Mutating a minibinder against a Halodesulfovibrio TIGR00725 family protein

The target is a TIGR00725 family protein from Halodesulfovibrio, or possibly one domain of it: MHKHRTRIAIIGAGTCSELAGKTAYEVGLLLAQNGYDIVCGGLGGVMEAACKGCNAGNGISIGILPETELAAANPFVTIPVATGLGNMRNALVIGNAAAAIAVDGEWGTLSEIALAMKTGKTVISIGRWNDLDGVIPVASAEEAIATVLRLFPTHSERN

The 65-residue starting binder is the first template: GKTFSKEELAFLLSVALNDPALKEKLEKKLKEQGVEIDLDGDLDKLTEEEQEAIIKAIREMEEEQ

In silico complex, binder last:
């Protein structure tokens, strides 16, 4: 029986500031280095930066695309999944993750945070939505991963 | 009209975007305002005008319940 690494959803805008991109990259890298895979919407900005970081850490990134064509995926997605569901595919992103990390973002990101919380998933927020009731606000990628390790330990953390 | 907290807006928007019937109703309300928003597009790029249109549409949907 093949084991799958715990998956963490990465939520954020498809176009982001340089700072948000750097943070997202660090999140992806640190998650991969600590034994997690990522799942996201597969597009640009925060999603792309996180996939790039995940690749640098030799992790797997699953990009669940709103479109019907695999070519829509950012170049760093390991496993693209075409759906044609538009923004409704976010339910699949959340449903395939143990928890979510939101990096800045606006109303699209806000709606994904609400979806995750509504379905009982932990949401760790870095930046824009840190003052939203129900999220776990953190200040950095390092703090986000420390929180993930505490709440969703992997096999490599047991020792 | 009613002012939504961040938490209320997040919840209502999430519900509308993830229920096909409610999404269709939201699209119809926006069209009635003469506003064209691709609800399958990048909602992190909405202008303030588009955001206000969505709030108005959601308020109207709540009042019809």
């Amino acid at each position: 029986m093949h084991k799958h690494r715990t998956r963490i959803a990465i939520i954020g805008a498809g176009t982001c500031s340089e700072l948000a991109g750097k943070t997202a990259y660090e999140v992806g890298l640190l998650l991969a280095q600590n034994g997690y895979d990522i799942v996201c919407g597969g597009l640009g900005g925060v999603m792309e930066a996180a996939c790039k970081g995940c690749n640098a850490g030799n992790g797997i990134s699953i990009g669940i695309l709103p479109e019907t064509e695999l070519a829509a995926a950012n170049p760093f997605v390991t496993i693209p999944v075409a759906t044609g569901l538009g923004n409704m595919r976010n339910a699949l992103v959340i449903g395939n993750a143990a928890a979510a990390i939101a990096v800045d973002g606006e109303w699209g990101t806000l709606s994904e945070i609400a979806l995750a919380m509504k379905t009982g998933k932990t949401v760790i927020s870095i930046g824009r939505w840190n003052d939203l009731d129900g999220v776990i606000p953190v200040a950095s990628a390092e703090e986000a991963i420390a929180t993930v390790l505490r709440l969703f330990p992997t096999h490599s953390e047991r020792n | 009209g009613k002012t939504f907290s961040k938490e209320e807006l997040a919840f209502l928007l999430s519900v509308a975007l993830n229920d096909p019937a409610l999404k269709e109703k939201l699209e119809k309300k926006l069209k009635e305002q003469g506003v064209e928003i691709d609800l399958d597009g990048d909602l992190d790029k909405l202008t303030e005008e588009e955001q206000e249109a969505i709030i108005k549409a959601i308020r109207e949907m709540e009042e019809e319940q």

All structures and binding effects here are computed, not measured.

What do the binder mutations L13->F, D40->T and L43->K mean for target engagement?

Result: Engagement is predicted to be far weaker. In the template, L13 on helix 1 rests against target W107 and S111, while loop residues D40 and L43 hydrogen-bond to the target backbone at N87 and G108. The variant cannot be placed reliably, so the damaging mutation is unknown.

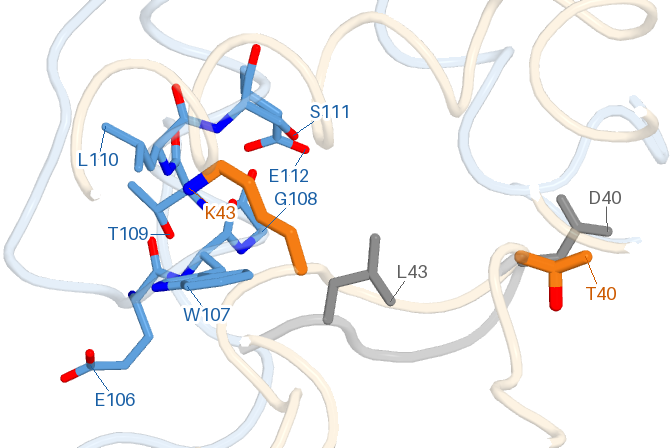
L43->K and D40->T overlaid on the template's pose, with old side chains gray, new ones orange and target residues E106 to E112 blue. The close-ups each come from a single predicted structure, whose polar contacts are dashed; only those that persist from model to model count as bonds in the text.

Would the binder bind better or worse after V15->F?

Result: Worse, by prediction. Binder V15 only grazes target K118, whereas phenylalanine packs against it. The added contact does not explain the decline.

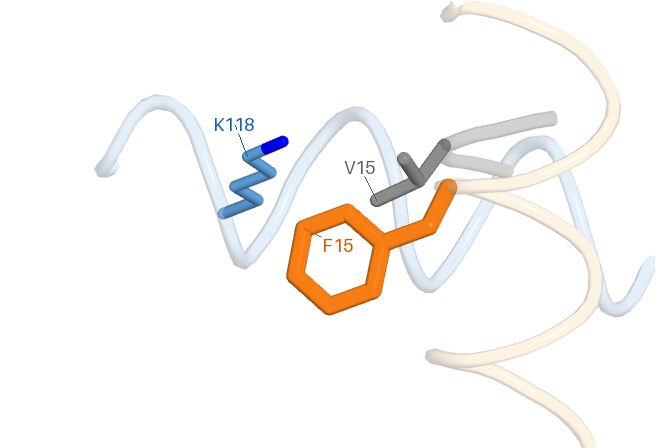
V15->F beside target K118.

Do K6->F and S14->T bring stronger binding than the template's?

Result: No, modelled binding weakens greatly. Binder K6 touches target W129 and L132 and forms a salt bridge with D131; phenylalanine keeps only W129. Binder position 14 trades target A114 for L115 and a hydrogen bond to the S111 backbone, and binder L13 loses target W107. Neither mutation can be blamed alone.

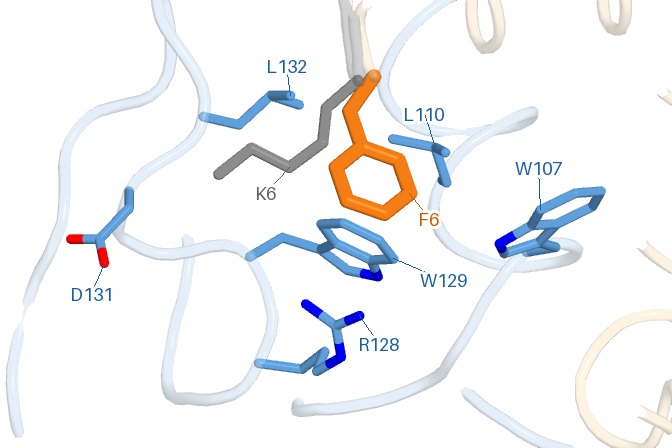
K6->F near target W129, D131 and L132.

Is the I55->L variant a stronger binder than the template?

Result: No, it is predicted to be about equivalent, and I55 stays. Both side chains lie against target W107 from helix 3, suggesting that either hydrophobic shape serves.

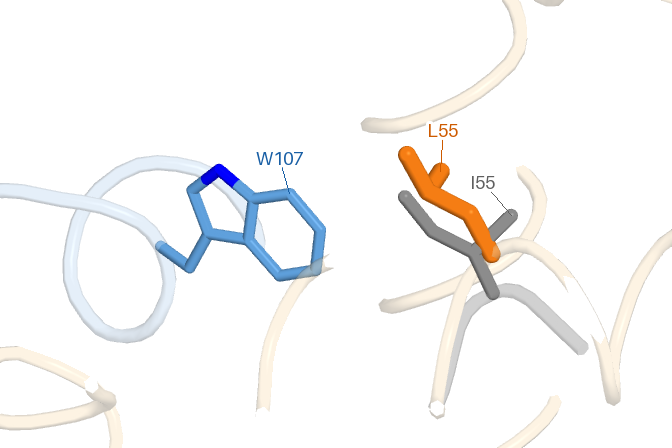
I55->L beside target W107.

What happens to engagement with K6->L and L43->Q?

Result: It is expected to be much weaker. Leucine cannot form binder K6's salt bridge with target D131. Binder L43 bonds to target G108 through its backbone, which glutamine could in principle also do, but no dependable pose emerges to show what fails.

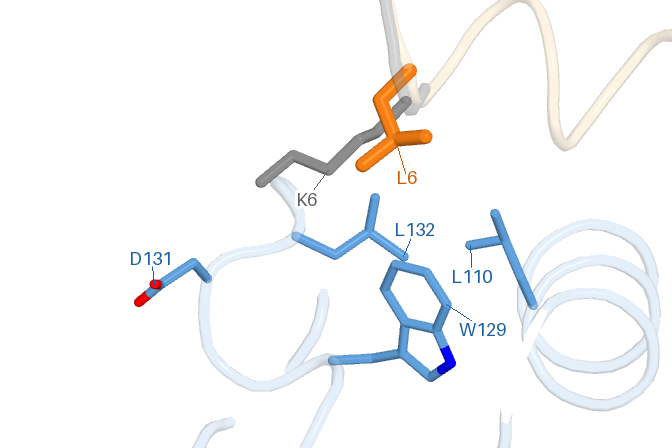
K6->L near target L110, W129, D131 and L132.

Would binding be better or worse after D42->S, D44->Y and L46->A?

Result: Far worse, as computed, with no trustworthy placement. Template D42 only brushes target G14 and T15, and L46 leans on target W107. Binder D44 hydrogen-bonds to the target backbone from E106 through T109. Such a loop suits a small carboxylate, so a bulky tyrosine is a plausible cause, though it is not tested alone.

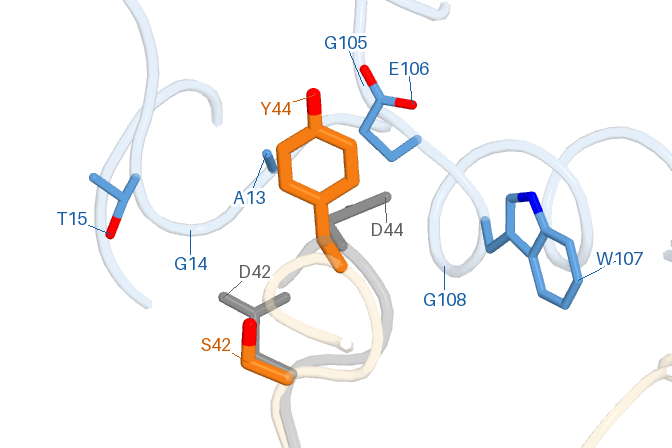
D44->Y and D42->S overlaid on the template's pose, near target A13 to T15 and G105 to G108.

Do S14->N and D40->E strengthen binding over the template?

Result: No, predicted binding falls sharply. Binder N14 keeps target A114 and adds L115, while binder E40 retains the bond to target N87 but leaves G86. Binder K45 gains packing against target T15, yet binder P20 and G41 lose their contacts with target M88 and N87. The larger side chains may unsettle the fit there.

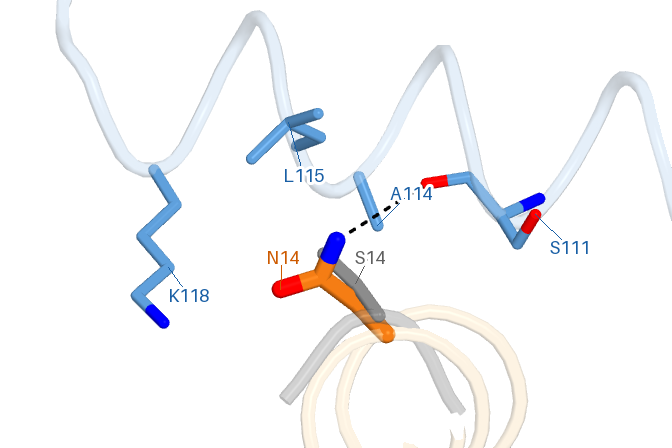
S14->N near target S111, A114, L115 and K118.

Is the variant with S14->K and D42->E stronger than the template?

Result: No, it is predicted to be far weaker, and its pose is uncertain. Binder S14 sits against target A114, while D42 has little contact. A long, charged lysine may fit poorly against the target helix, although D42->E could contribute.

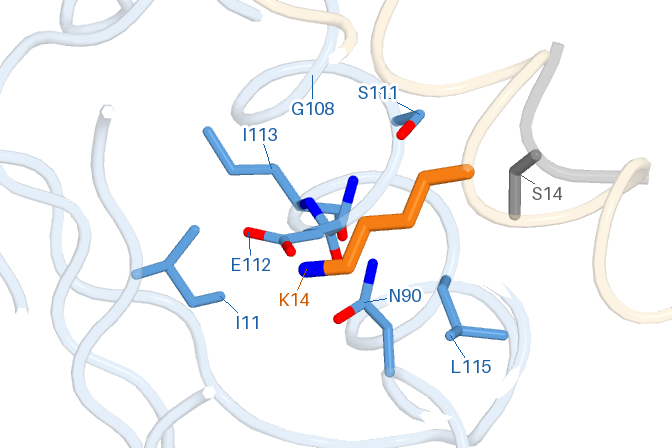
S14->K overlaid on the template's pose, near target N90, S111, E112 and L115.

How does engagement respond to E7->D and Q51->R?

Result: It is computed to be much weaker. The shorter binder D7 keeps its hydrogen bond to the backbone of target D133, still near that residue's like charge, but loses target L132. Binder R51 meets target W107 as glutamine does. The lost packing may matter, but the two effects are not separated.

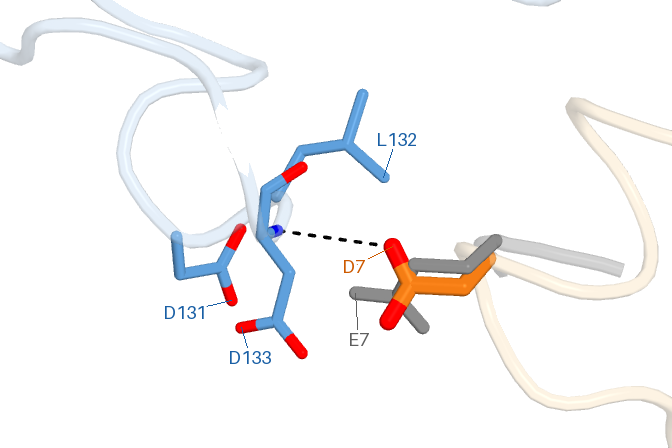
E7->D beside target D131, L132 and D133.

Would the binder fare better or worse with K6->W and D44->Y?

Result: Far worse in the prediction, with no reliable pose. The mutations remove the charge that pairs with target D131 and the carboxylate held by target E106 to T109. Both variants carrying Y44 do badly, which adds to the suspicion without proving it.

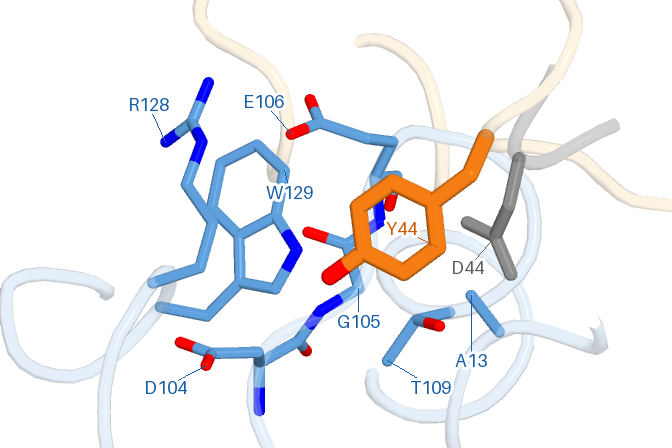
D44->Y overlaid on the template's pose, near target A13, G105, E106 and T109.

Does L9->V bring stronger binding than the template's?

Result: No, modelled binding drops steeply. Valine still touches target W107, but binder L13 loses that contact, and binder E7 and S14 stop packing against target D133 and A114, respectively. The shorter, beta-branched side chain probably changes how helix 1 sits.

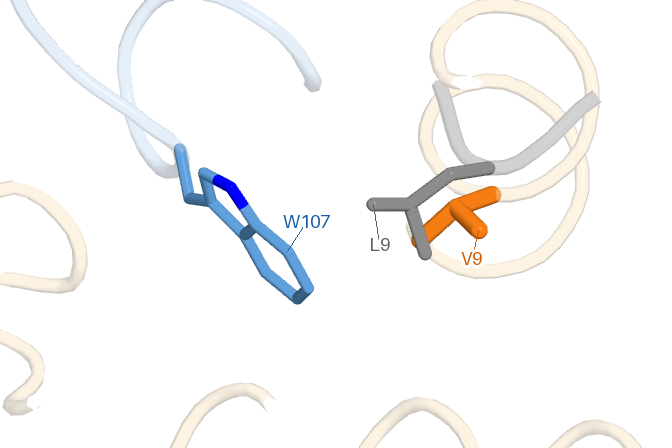
L9->V beside target W107.

Is the variant with E7->D, F11->S and V15->A a stronger binder?

Result: No, it is expected to be weaker. Binder D7 again loses target L132, S11 gives up a faint contact with target K118, and A15 skims K118 as valine does. Binder S14 gains a hydrogen bond to target S111, while binder D40 loses its bond to target N87. No single cause stands out, and the starting design remains the template.

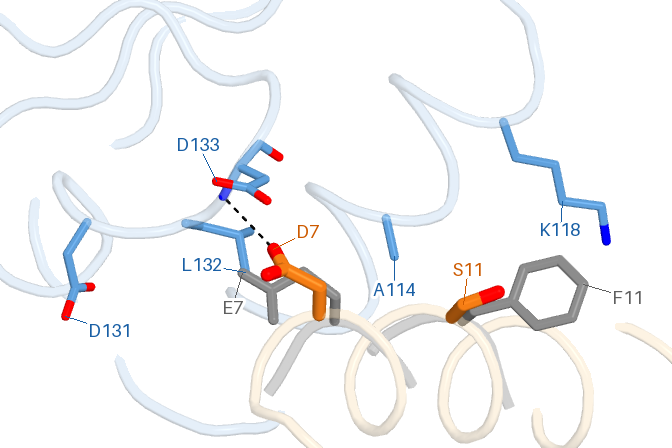
E7->D and F11->S with target A114, K118 and D131 to D133.

What is the consequence of A10->G for engagement?

Result: Stronger engagement is predicted, and this variant becomes the template. Binder A10 packs against target L110; glycine only brushes L110, S111 and A114. Binder F11 now rests on target K118 and binder S14 on target L115, although the salt bridge from binder K6 to target D131 disappears. Removing a methyl group may let the helix settle more favorably, despite glycine's usual cost to helix stability.

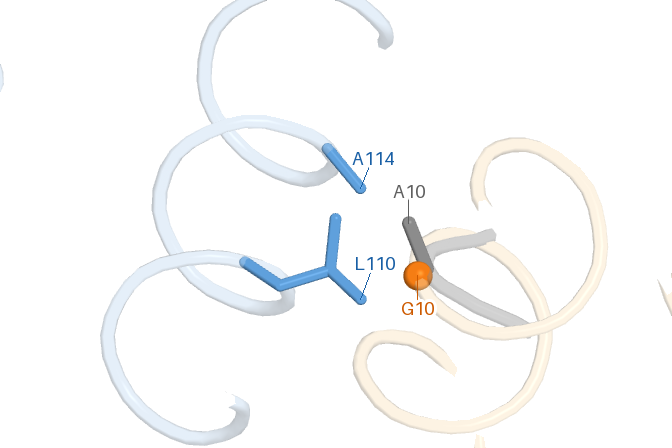
A10->G beside target L110 and A114.

Would this template bind better or worse after L22->K and Q51->K?

Result: Better, as modelled, and both mutations carry forward. Binder K51 keeps glutamine's contact with target W107 and adds a salt bridge to E106. Position 22, on helix 2, has no lasting target contact either way. The new charge pair is the likelier explanation, though this round does not isolate it, and the earlier arginine at 51 forms no such bridge.

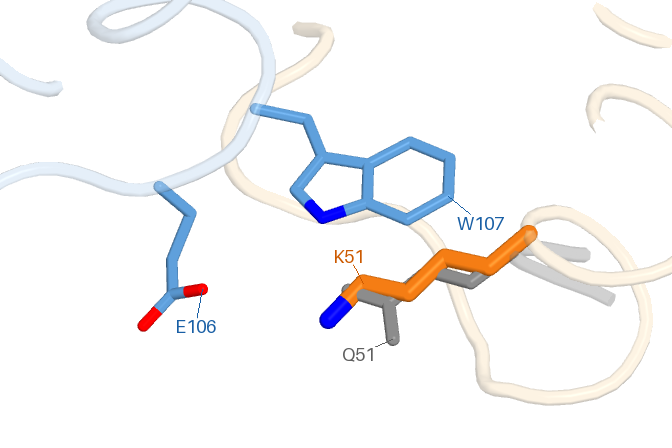
Q51->K beside target E106 and W107.

Do K6->P, V15->Q and N18->Q bring stronger binding than the template's?

Result: Yes, stronger binding is predicted, and all three join the template. Binder N18 barely reaches the target, whereas the longer glutamine hydrogen-bonds to the backbone of target N87 and packs against M88 and L115. Binder Q15 picks up a light touch on target K118, and binder L13 regains target S111. Proline gives up most of lysine's contact with target W129, D131 and L132. Q18's reach is an attractive explanation, but the credit belongs to the set.

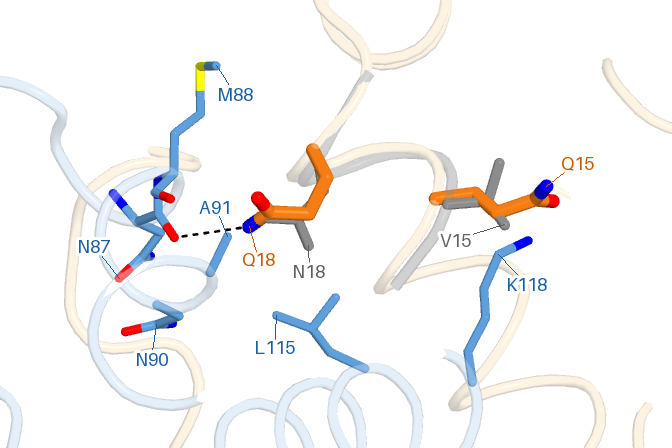
N18->Q and V15->Q near target N87, M88, L115 and K118.

Is the variant with G10->R and L13->T stronger than the template?

Result: No, it is computed to be far weaker and has no dependable pose. Arginine probably crowds the spot where binder G10 faces target L110, S111 and A114. Threonine also offers less hydrophobic surface than binder L13 presents to target W107. Either or both could be responsible.

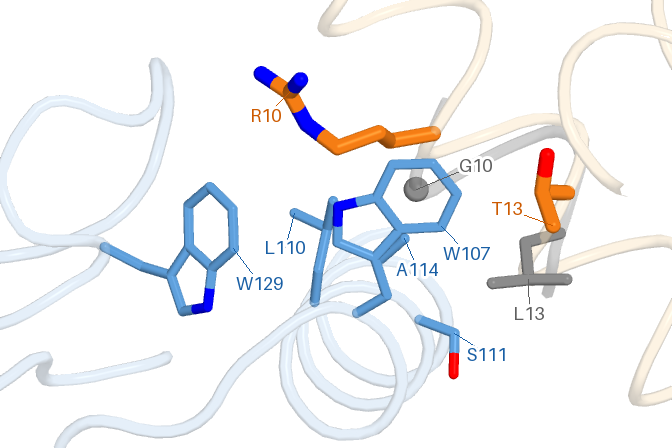
G10->R and L13->T overlaid on the template's pose, near target W107, L110, S111 and A114.

What does P20->L do to engagement?

Result: Essentially no change is predicted, so P20 stays. Both residues lie against target M88, and leucine's extra bulk appears to add nothing.

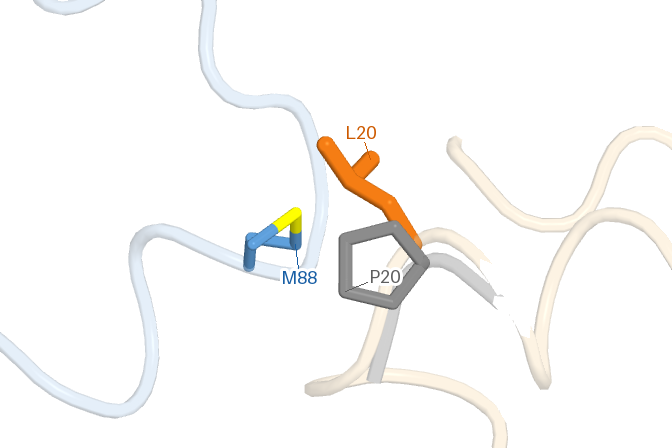
P20->L beside target M88.

The best design carries K6->P, A10->G, V15->Q, N18->Q, L22->K and Q51->K. Its interface is modelled with confidence, and it is predicted to bind far better than the start: GKTFSPEELGFLLSQALQDPAKKEKLEKKLKEQGVEIDLDGDLDKLTEEEKEAIIKAIREMEEEQ

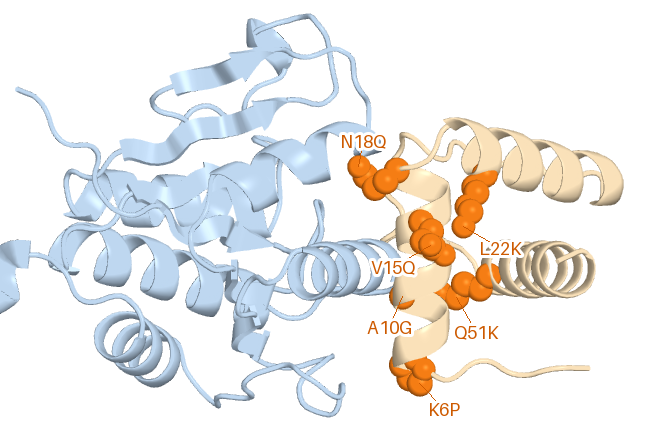
The final complex, with the target pale blue, the binder pale orange and side chains that differ from the start as orange spheres.

What does this target want from a binder?

The predictions favor hydrophobic side chains around target W107, supplied by binder L9, L13, L46, I54 and I55. Leucine is much preferred to valine at 9, while 55 accepts leucine or isoleucine. They also favor the original binder loop, with D44 bonded to target E106 through T109, the L43 backbone to target G108, and L39 through G41 to target N87.

Facing the target helix, glycine is favored at binder position 10, and no variant replacing the small S14 does well. Binder Q18, reaching target N87, and binder K51, pairing with target E106, both belong to improved designs, though neither is tested alone. The salt bridge from binder position 6 appears dispensable.

The predictions argue directly against valine at binder position 9 and phenylalanine at 15. From combined mutations only, they also discourage larger residues at 10, 14 and 44, shortening E7, and replacing L13, D40 or L43.